# Reading a Nanobody Interface, One Substitution at a Time

The surface this nanobody covers is mostly greasy, with leucine, methionine, phenylalanine and valine side chains, and acidic and lysine side chains around them. It belongs to an excisionase family DNA binding protein from Thermoactinomycetaceae.

Target sequence: MNKKIVFTLDEAADYLMVHPQTLYKMCRNGQLPAAKVGRSWRFHRDILDSFLKGEFQNGGNQEKVYHPG

Starting nanobody, the first template: QVQLQESGGGLVQAGGSLRLSCAASGRTSGLAFLGWFRKAPGKEREFVAAIHRRTGITYYADSVKGRFAFSRDNAKNTVYLQMNSLKPEDTAVYYCVAMSLLGFLSRRAESVDYWGQGTQVTVSS

In silico complex, binder last:
């Protein structure tokens, strides 16, 4: 049970292989759920994996046109 | 800074198999995905398959699911596309591609960062 489950912004960006600034913008735009702890973002690994698999919500896994505003 | 070299294309009868290879060289940091697009005569380039380099999660176009399979050799920085149960509709030039996370999300050729030279796959009836 030594897998990382909760990621900081930088750790999540490395996991996704994306620039941290890009990930930050995605979170602000509502494309990826995250929690703030104080002024820091936290990401659950299940959310990161679901994002990569395209599992954003029940109607959105193949939809490219709908984005939360 | 990134070179992609495909091989393994050729002529095969319907129902047959081919294995494509793509060797990547150069600086690949920031390129989250390696994958394949194809260009058939009279059609636009279309997404075929990809792998997320960190997690190993694979992705397939609906038209190839169950018939095509990814594998990789990280020591050689090489990916392979095993193509089984080939159909004449699979006839195309197959391009190895590398792309960022955001580029991959679109599945569009316009968002690909690097293209290989292409290898011809021809499936006869």

Numbering runs sequentially along each chain as shown. On the target, D14, Y15, L16, T22, M26, D49, F51, L52 and K53 lie in helices, while M17, V18 and G54 lie in loops. The nanobody reaches them with its three variable loops, CDR1, CDR2 and CDR3.

Everything here, structures and outcomes alike, comes from computer models; no experiment has checked any of it. Each mutant is compared with the template, the best design so far, and replaces it only if it comes out ahead.

## L101Y and L105Y

Problem: Two CDR3 leucines both become tyrosine, which is larger, aromatic and more polar. Does the mutant beat the template?

Solution: It comes out behind in the prediction, so the template stays. In the template, L101 rests on the target's V18 and F51, and L105 also touches F51. With both tyrosines, the model finds no placement it trusts. Perhaps the added bulk and polarity suit this greasy area poorly.

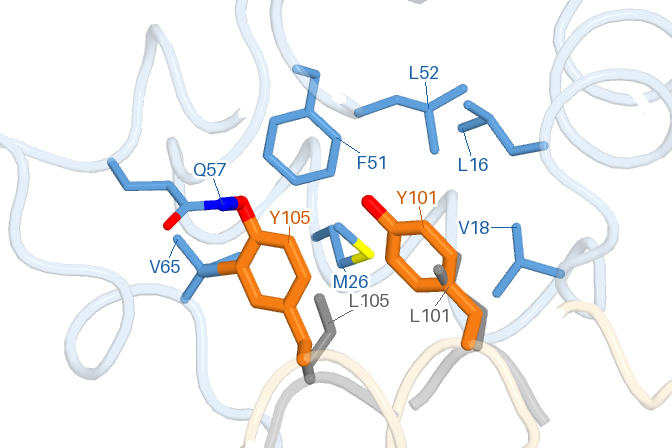
L101Y and L105Y near the target's V18, F51 and L52, with the old side chains in gray, the new ones in orange and the target's residues in blue. Dashes in these pictures mark polar contacts in a single prediction; the discussion ignores those that don't recur across predictions.

## R53W and L101Y

Problem: L101Y returns, now beside R53W in CDR2, where a charged side chain becomes a large aromatic one. What happens?

Solution: This mutant lands far behind in the prediction, and the template is kept. R53 packs against the target's M17, and L101 against V18 and F51; neither contact can be read reliably in the mutant. Tryptophan often sits well beside methionine, so the contacts alone don't explain the size of the drop.

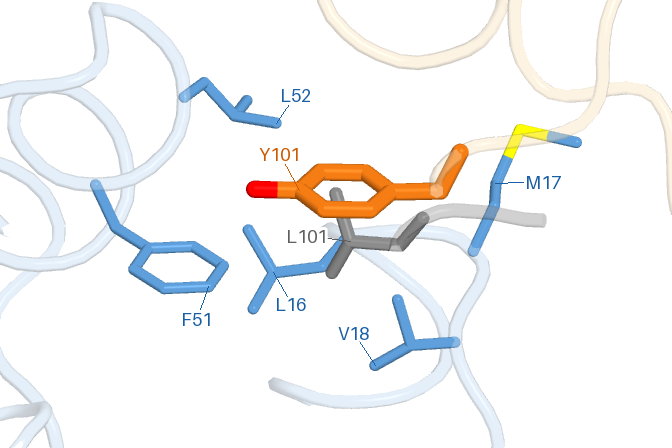
L101Y near the target's L16, M17, V18, F51 and L52.

## R54K and T55Y

Problem: In CDR2, R54K keeps the positive charge, while T55Y swaps a small side chain for a large one. Is keeping the charge enough?

Solution: No: the mutant comes out far behind in the prediction, and the template stands. R54 forms a salt bridge with the target's D14 and packs on Y15 and M17, and T55 touches Y15. No dependable pose replaces these. Tyrosine's bulk may crowd the spot, though the pair can't be separated.

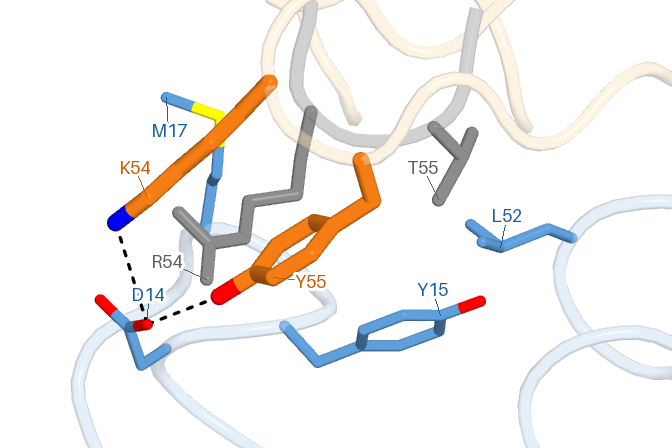
R54K and T55Y near the target's D14, Y15 and M17.

## L31V and R53Y

Problem: L31V trims a greasy CDR1 side chain, and R53Y puts an aromatic ring in CDR2. Better or worse?

Solution: Far behind, says the prediction, and the template is unchanged. L31 only grazes the target's M17, whereas R53 packs on it. The mutant's placement is too uncertain to show what becomes of either. Losing arginine's charge may matter more than the small trim, but that is a guess.

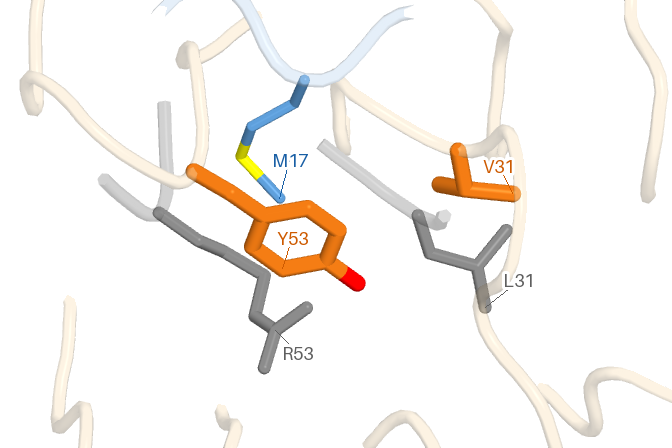
R53Y and L31V near the target's M17.

## R54E and Y59K

Problem: Two CDR2 positions change charge: R54E turns positive to negative, and Y59K makes a neutral ring positive. How does the mutant fare?

Solution: It trails the template by a wide margin in the prediction and is dropped. R54 pairs with the target's D14, and Y59 packs on L52 and hydrogen-bonds to its backbone. The model offers no trustworthy new pose. Charge is the likely culprit: E54 would face acidic D14, and K59 would sit near the target's K53.

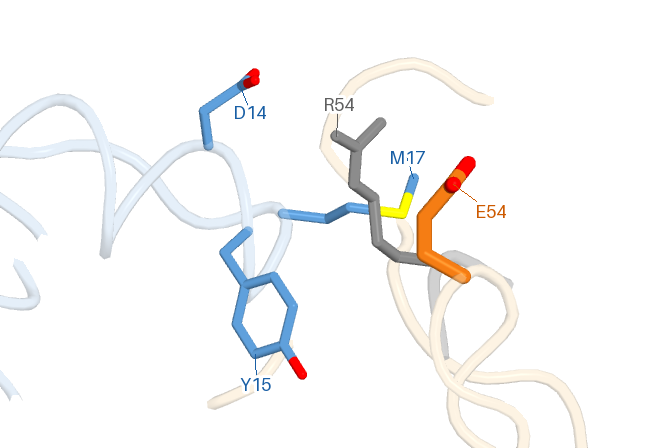
R54E near the target's D14, Y15 and M17.

## L31V, A32Y and Y59L

Problem: CDR1 takes L31V and A32Y, while CDR2 takes Y59L, which removes a polar group. Does the trio help?

Solution: The mutant falls far behind in the prediction; the template remains. L31 and A32 both meet the target's M17, A32 more firmly, and Y59 holds L52 by packing and a backbone hydrogen bond. The new pose is unreliable. Leucine cannot make that hydrogen bond with its side chain, which may contribute.

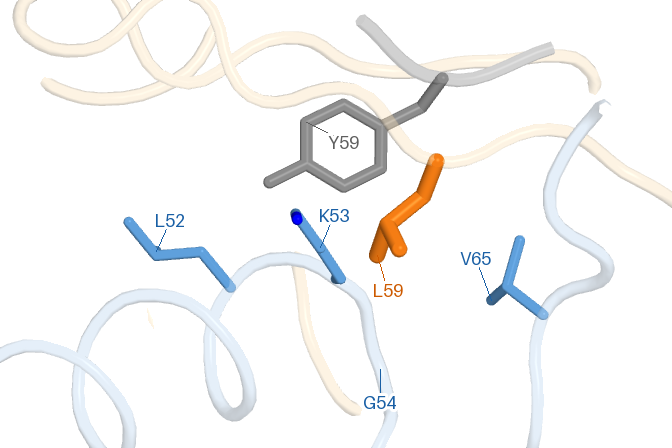
Y59L near the target's L52, K53 and G54.

## A32Y, H52F and L105G

Problem: A32Y enlarges a CDR1 side chain, H52F makes a CDR2 one greasier, and L105G strips a CDR3 one away. What is the net effect?

Solution: Far behind again in the prediction, leaving the template in place. A32 packs on the target's M17, H52 on L16 and L52 with a hydrogen bond to the backbone of L16, and L105 on F51. None is confidently replaced. Phenylalanine can't supply H52's hydrogen bond and glycine has no side chain to cover F51, so both losses are plausible causes.

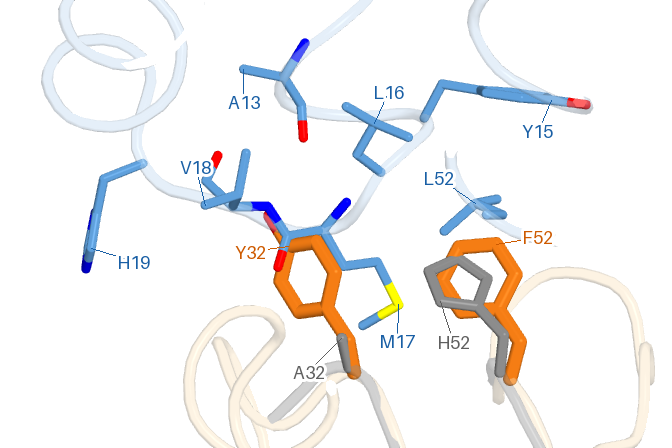
H52F and A32Y, laid onto the earlier design's pose, near the target's L16, M17 and L52.

## F33L and L102Y

Problem: F33L gives up a ring in CDR1, and L102Y adds one in CDR3. Does the trade pay?

Solution: The mutant comes out about level in the prediction, so the template stays. F33 only brushes the target's L52, and L33 loses even that. Y102 moves from T22 to M26, and L101 gains L52 as the whole pose shifts. The gains and losses may roughly cancel.

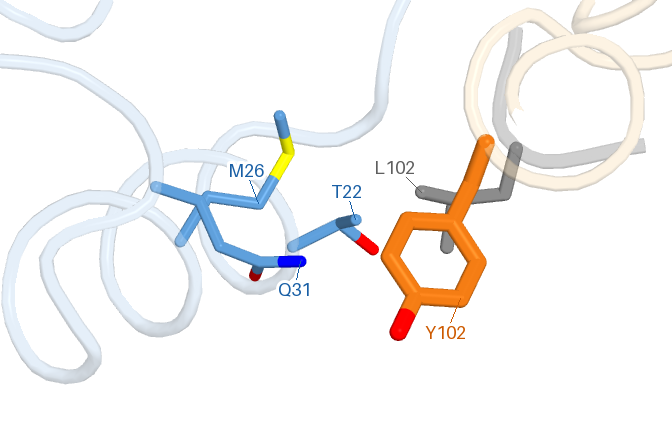
L102Y near the target's T22, M26 and Q31.

## L31F and R54I

Problem: L31F enlarges a greasy CDR1 side chain, and R54I replaces a CDR2 charge with a greasy group. Ahead or behind?

Solution: It is far behind in the prediction, and the template holds. L31 has only slight contact with the target's M17, but R54 bridges to D14 and packs on Y15 and M17. The mutant has no convincing pose. Isoleucine carries no charge to answer D14, a likely part of the loss.

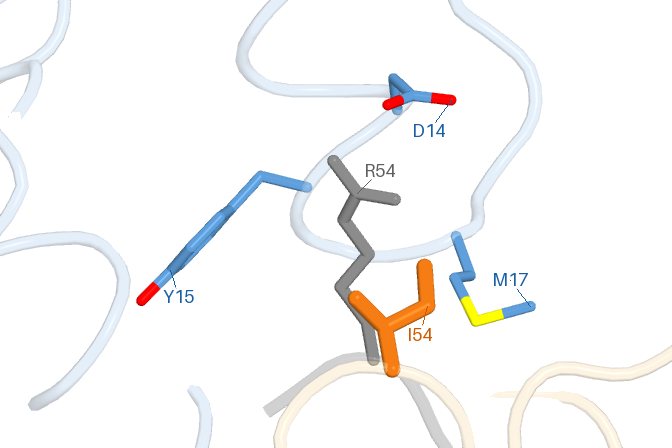
R54I, laid onto the earlier design's pose, near the target's D14, Y15 and M17.

## R53F and L102A

Problem: R53F adds a ring in CDR2, while L102A shortens a CDR3 side chain. Does one offset the other?

Solution: Apparently not: the mutant comes out far behind in the prediction, and the template continues. R53 packs on the target's M17 and L102 on T22, and neither contact survives in a form the model trusts. Alanine's small size may leave T22 poorly covered, but R53F could be equally responsible.

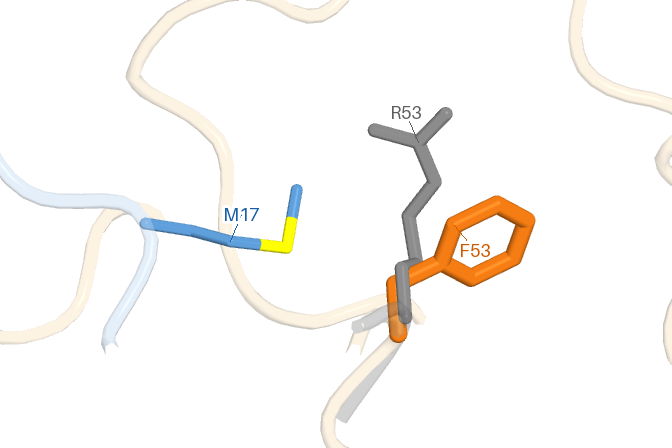
R53F near the target's M17.

## R54V, L105I and R108Y

Problem: R54V removes a CDR2 charge, L105I reshapes a greasy CDR3 side chain, and R108Y alters a CDR3 arginine. What follows?

Solution: A result far behind the template in the prediction, so nothing changes. R54 has its salt bridge to the target's D14, L105 packs on F51, and R108 has no lasting contact. The mutant's pose is not dependable. The lost charge opposite D14 is the simplest suspect.

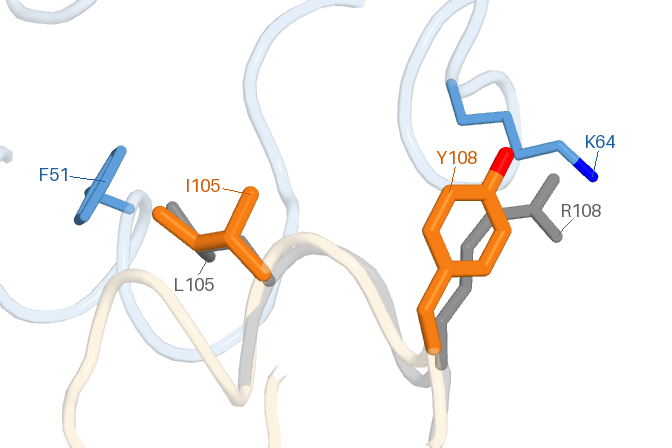
L105I and R108Y, laid onto the earlier design's pose, near the target's F51 and K64.

## Y59D and R107K

Problem: Y59D puts an acid in CDR2, and R107K swaps one positive side chain for another in CDR3. How does the mutant rank?

Solution: It comes out ahead in the prediction and becomes the template. Y59's packing and backbone hydrogen bond at the target's L52 give way to D59 packing on K53, where opposite charges may help. K107 just grazes G54. The pose also shifts: F33 packs on L52, H52 adds M17 and I57 adds D49, so the gain can't be pinned on one substitution.

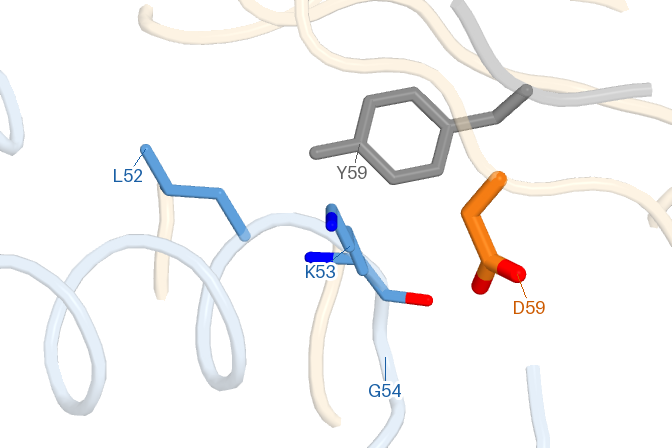
Y59D near the target's L52, K53 and G54.

## L101I and L105F

Problem: Both CDR3 side chains stay greasy, but L101I changes shape and L105F adds a ring. Is greasiness all that counts?

Solution: Not here: the mutant comes out behind in the prediction, and the template stays. I101 keeps the target's L16 and V18 and adds F51 and L52; F105 still packs on F51. Yet R54 loses packing on D14, D59 on K53 and F104 on L52. Phenylalanine's extra size may disturb these neighbors.

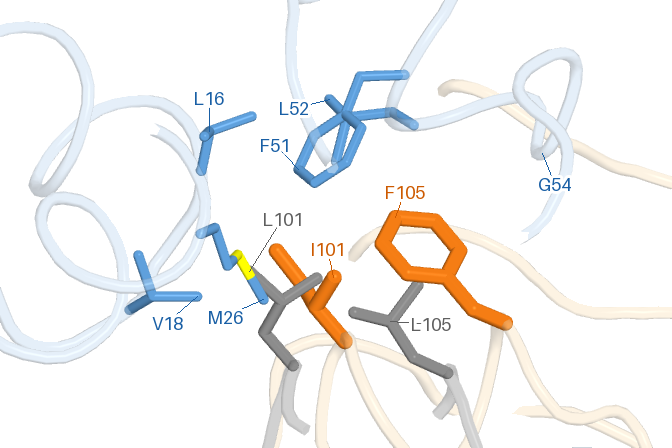
L101I and L105F near the target's L16, V18, F51 and L52.

## F104Y and L105V

Problem: In CDR3, F104Y adds a polar group to a ring, and L105V shortens a greasy side chain. What does the pair do?

Solution: It moves ahead in the prediction and is the new template. F104 packs on the target's L52 and G54; Y104 keeps L52 and gains hydrogen bonds to the backbones of L52 and G54. V105 holds F51 and adds Q57. Tyrosine's polar group plausibly helps, though V105 may share the credit.

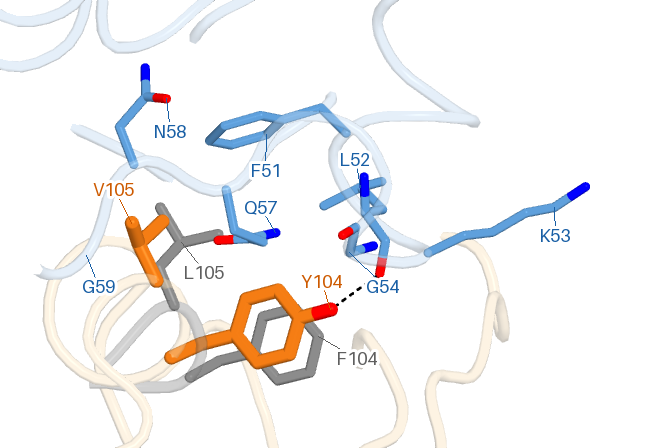
F104Y and L105V near the target's F51, L52, G54 and Q57.

## F33Y, I57M and V105T

Problem: F33Y adds polarity in CDR1, I57M a more flexible side chain in CDR2, and V105T polarity in CDR3. Does the mutant gain?

Solution: No, it comes out far behind in the prediction, and the template is retained. Y33 keeps the target's L52 and adds a hydrogen bond to its backbone, M57 still packs on D49, L52 and K53, and T105 keeps F51 but loses Q57. These contacts don't account for so large a drop.

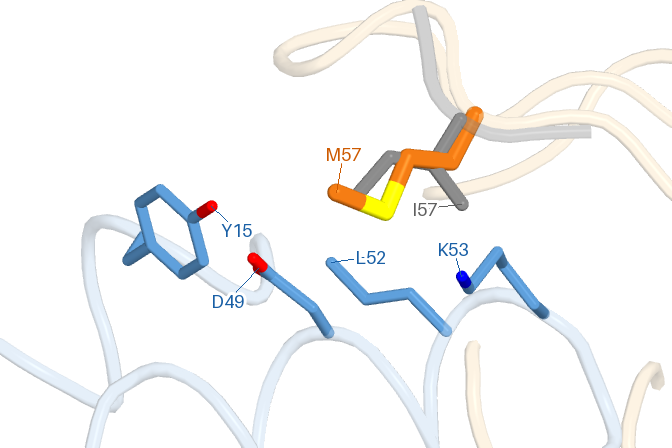
I57M near the target's Y15, D49, L52 and K53.

## T55V and Y104D

Problem: T55V makes a CDR2 side chain greasier, and Y104D exchanges a CDR3 ring for an acid. What is the outcome?

Solution: The mutant drops far behind in the prediction; the template stays. T55 packs on the target's Y15 and L52, while Y104 packs on L52 and hydrogen-bonds to the backbones of L52 and G54. No secure pose remains. A charged, ringless aspartate is probably a poor partner for greasy L52.

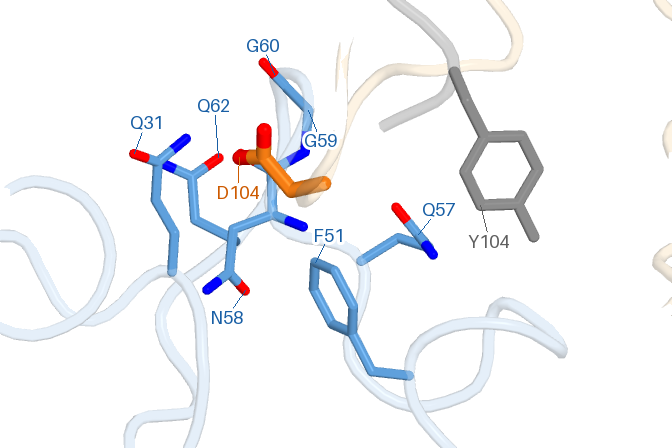
Y104D, laid onto the earlier design's pose, near the target's F51, Q57 and N58.

## H52V, T55M and Y104H

Problem: CDR2 takes H52V and T55M, both greasier, and CDR3 takes Y104H, a smaller polar ring. Can the interface absorb all three?

Solution: The prediction puts it far behind, and the template is kept. H52 hydrogen-bonds to the backbone of the target's L16 and packs on L16, M17 and L52; T55 touches Y15 and L52; Y104 anchors at L52 and G54. The model can't place the replacements confidently. Valine's inability to replace H52's hydrogen bond may contribute.

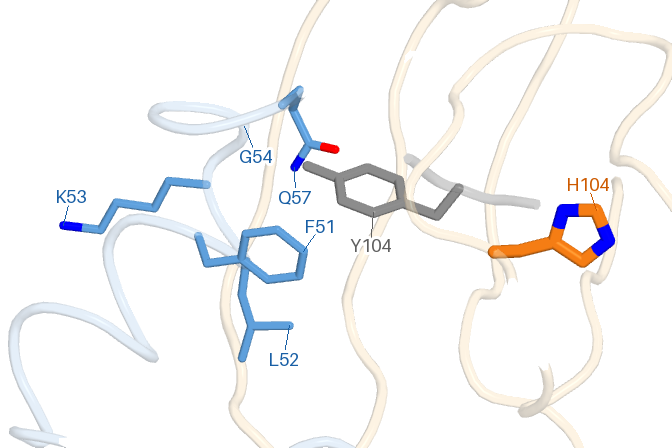
Y104H, laid onto the earlier design's pose, near the target's L52, K53 and G54.

## L31I, D59S and G103A

Problem: L31I is a subtle CDR1 change, D59S removes a CDR2 charge, and G103A adds a methyl group in CDR3. Does the mutant improve?

Solution: Yes, it comes out ahead in the prediction and becomes the template. S59 still packs on the target's K53 and adds a hydrogen bond to its backbone, which may outweigh the lost charge. I31 merely grazes M17, as L31 does, and position 103 stays without steady contact. Y104 loses its hydrogen bond to G54, so the gain isn't free.

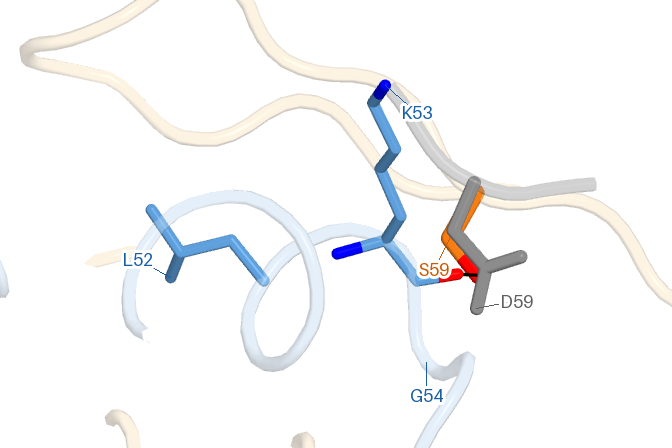
D59S near the target's L52, K53 and G54.

## R54W, I57W and K107M

Problem: R54W and I57W bring two large rings into CDR2, and K107M removes a CDR3 charge. Where does this leave the mutant?

Solution: Far behind in the prediction, so the template stands. R54 has a salt bridge and a backbone hydrogen bond to the target's D14 and packs on Y15 and M17; I57 packs on D49, L52 and K53; K107 has no steady contact. The new pose is unreliable. Tryptophan cannot supply R54's charge, and the added bulk may not fit.

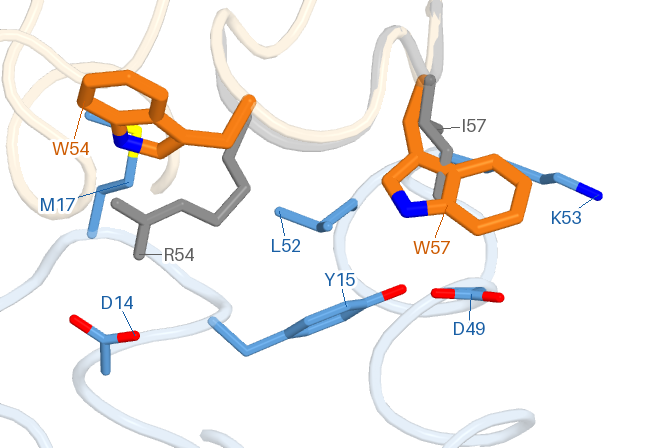
I57W and R54W, laid onto the earlier design's pose, near the target's D14, Y15, D49 and K53.

## What this target wants from a binder

The last template, carrying L31I, Y59S, G103A, F104Y, L105V and R107K, is the best design overall, far ahead of the start in the prediction. Its modelled interface carries only moderate confidence.

Final nanobody: QVQLQESGGGLVQAGGSLRLSCAASGRTSGIAFLGWFRKAPGKEREFVAAIHRRTGITSYADSVKGRFAFSRDNAKNTVYLQMNSLKPEDTAVYYCVAMSLLAYVSKRAESVDYWGQGTQVTVSS

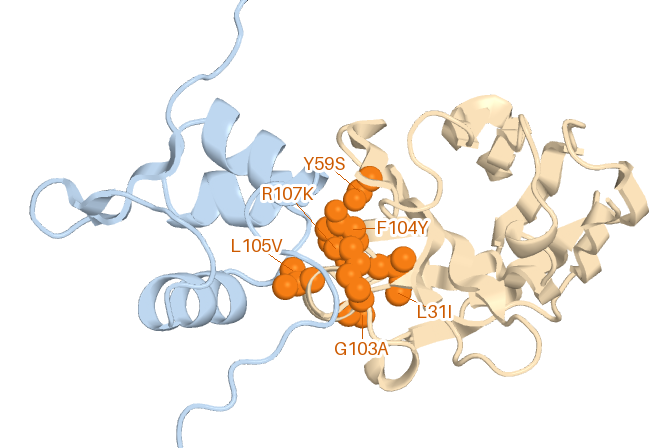
The whole final complex, with the target in pale blue, the binder in pale orange and the side chains that differ from the start as orange spheres.

The predictions favor arginine at position 54, opposite the target's D14. Lysine, glutamate, isoleucine, valine and tryptophan all fall far behind there, always with other substitutions; since lysine keeps the charge, charge alone may not be enough. R53, over M17, also looks worth keeping, as every mutant with an aromatic ring there does poorly.

H52 and T55 are best left alone on this evidence, H52 for its hydrogen bond to L16 and T55 as a small side chain beside Y15. Position 59 sits near K53 and favors something small and polar: aspartate and then serine appear in mutants that move ahead, while lysine and leucine appear in ones that fall back.

In CDR3, L101 and V105 cover the greasy ground around V18 and F51. Valine at 105 belongs to a gain, but the trials with tyrosine, phenylalanine, glycine, isoleucine or threonine there all lose ground. At 104, tyrosine combines a ring for L52 with a backbone hydrogen bond, and neither aspartate nor histidine comes out as a substitute.

What to avoid, then, is an acid facing D14, a positive charge at 59 near K53, and extra bulk or polarity against F51. Because no substitution is tested alone, each of these lessons is a lead to follow, not a settled rule.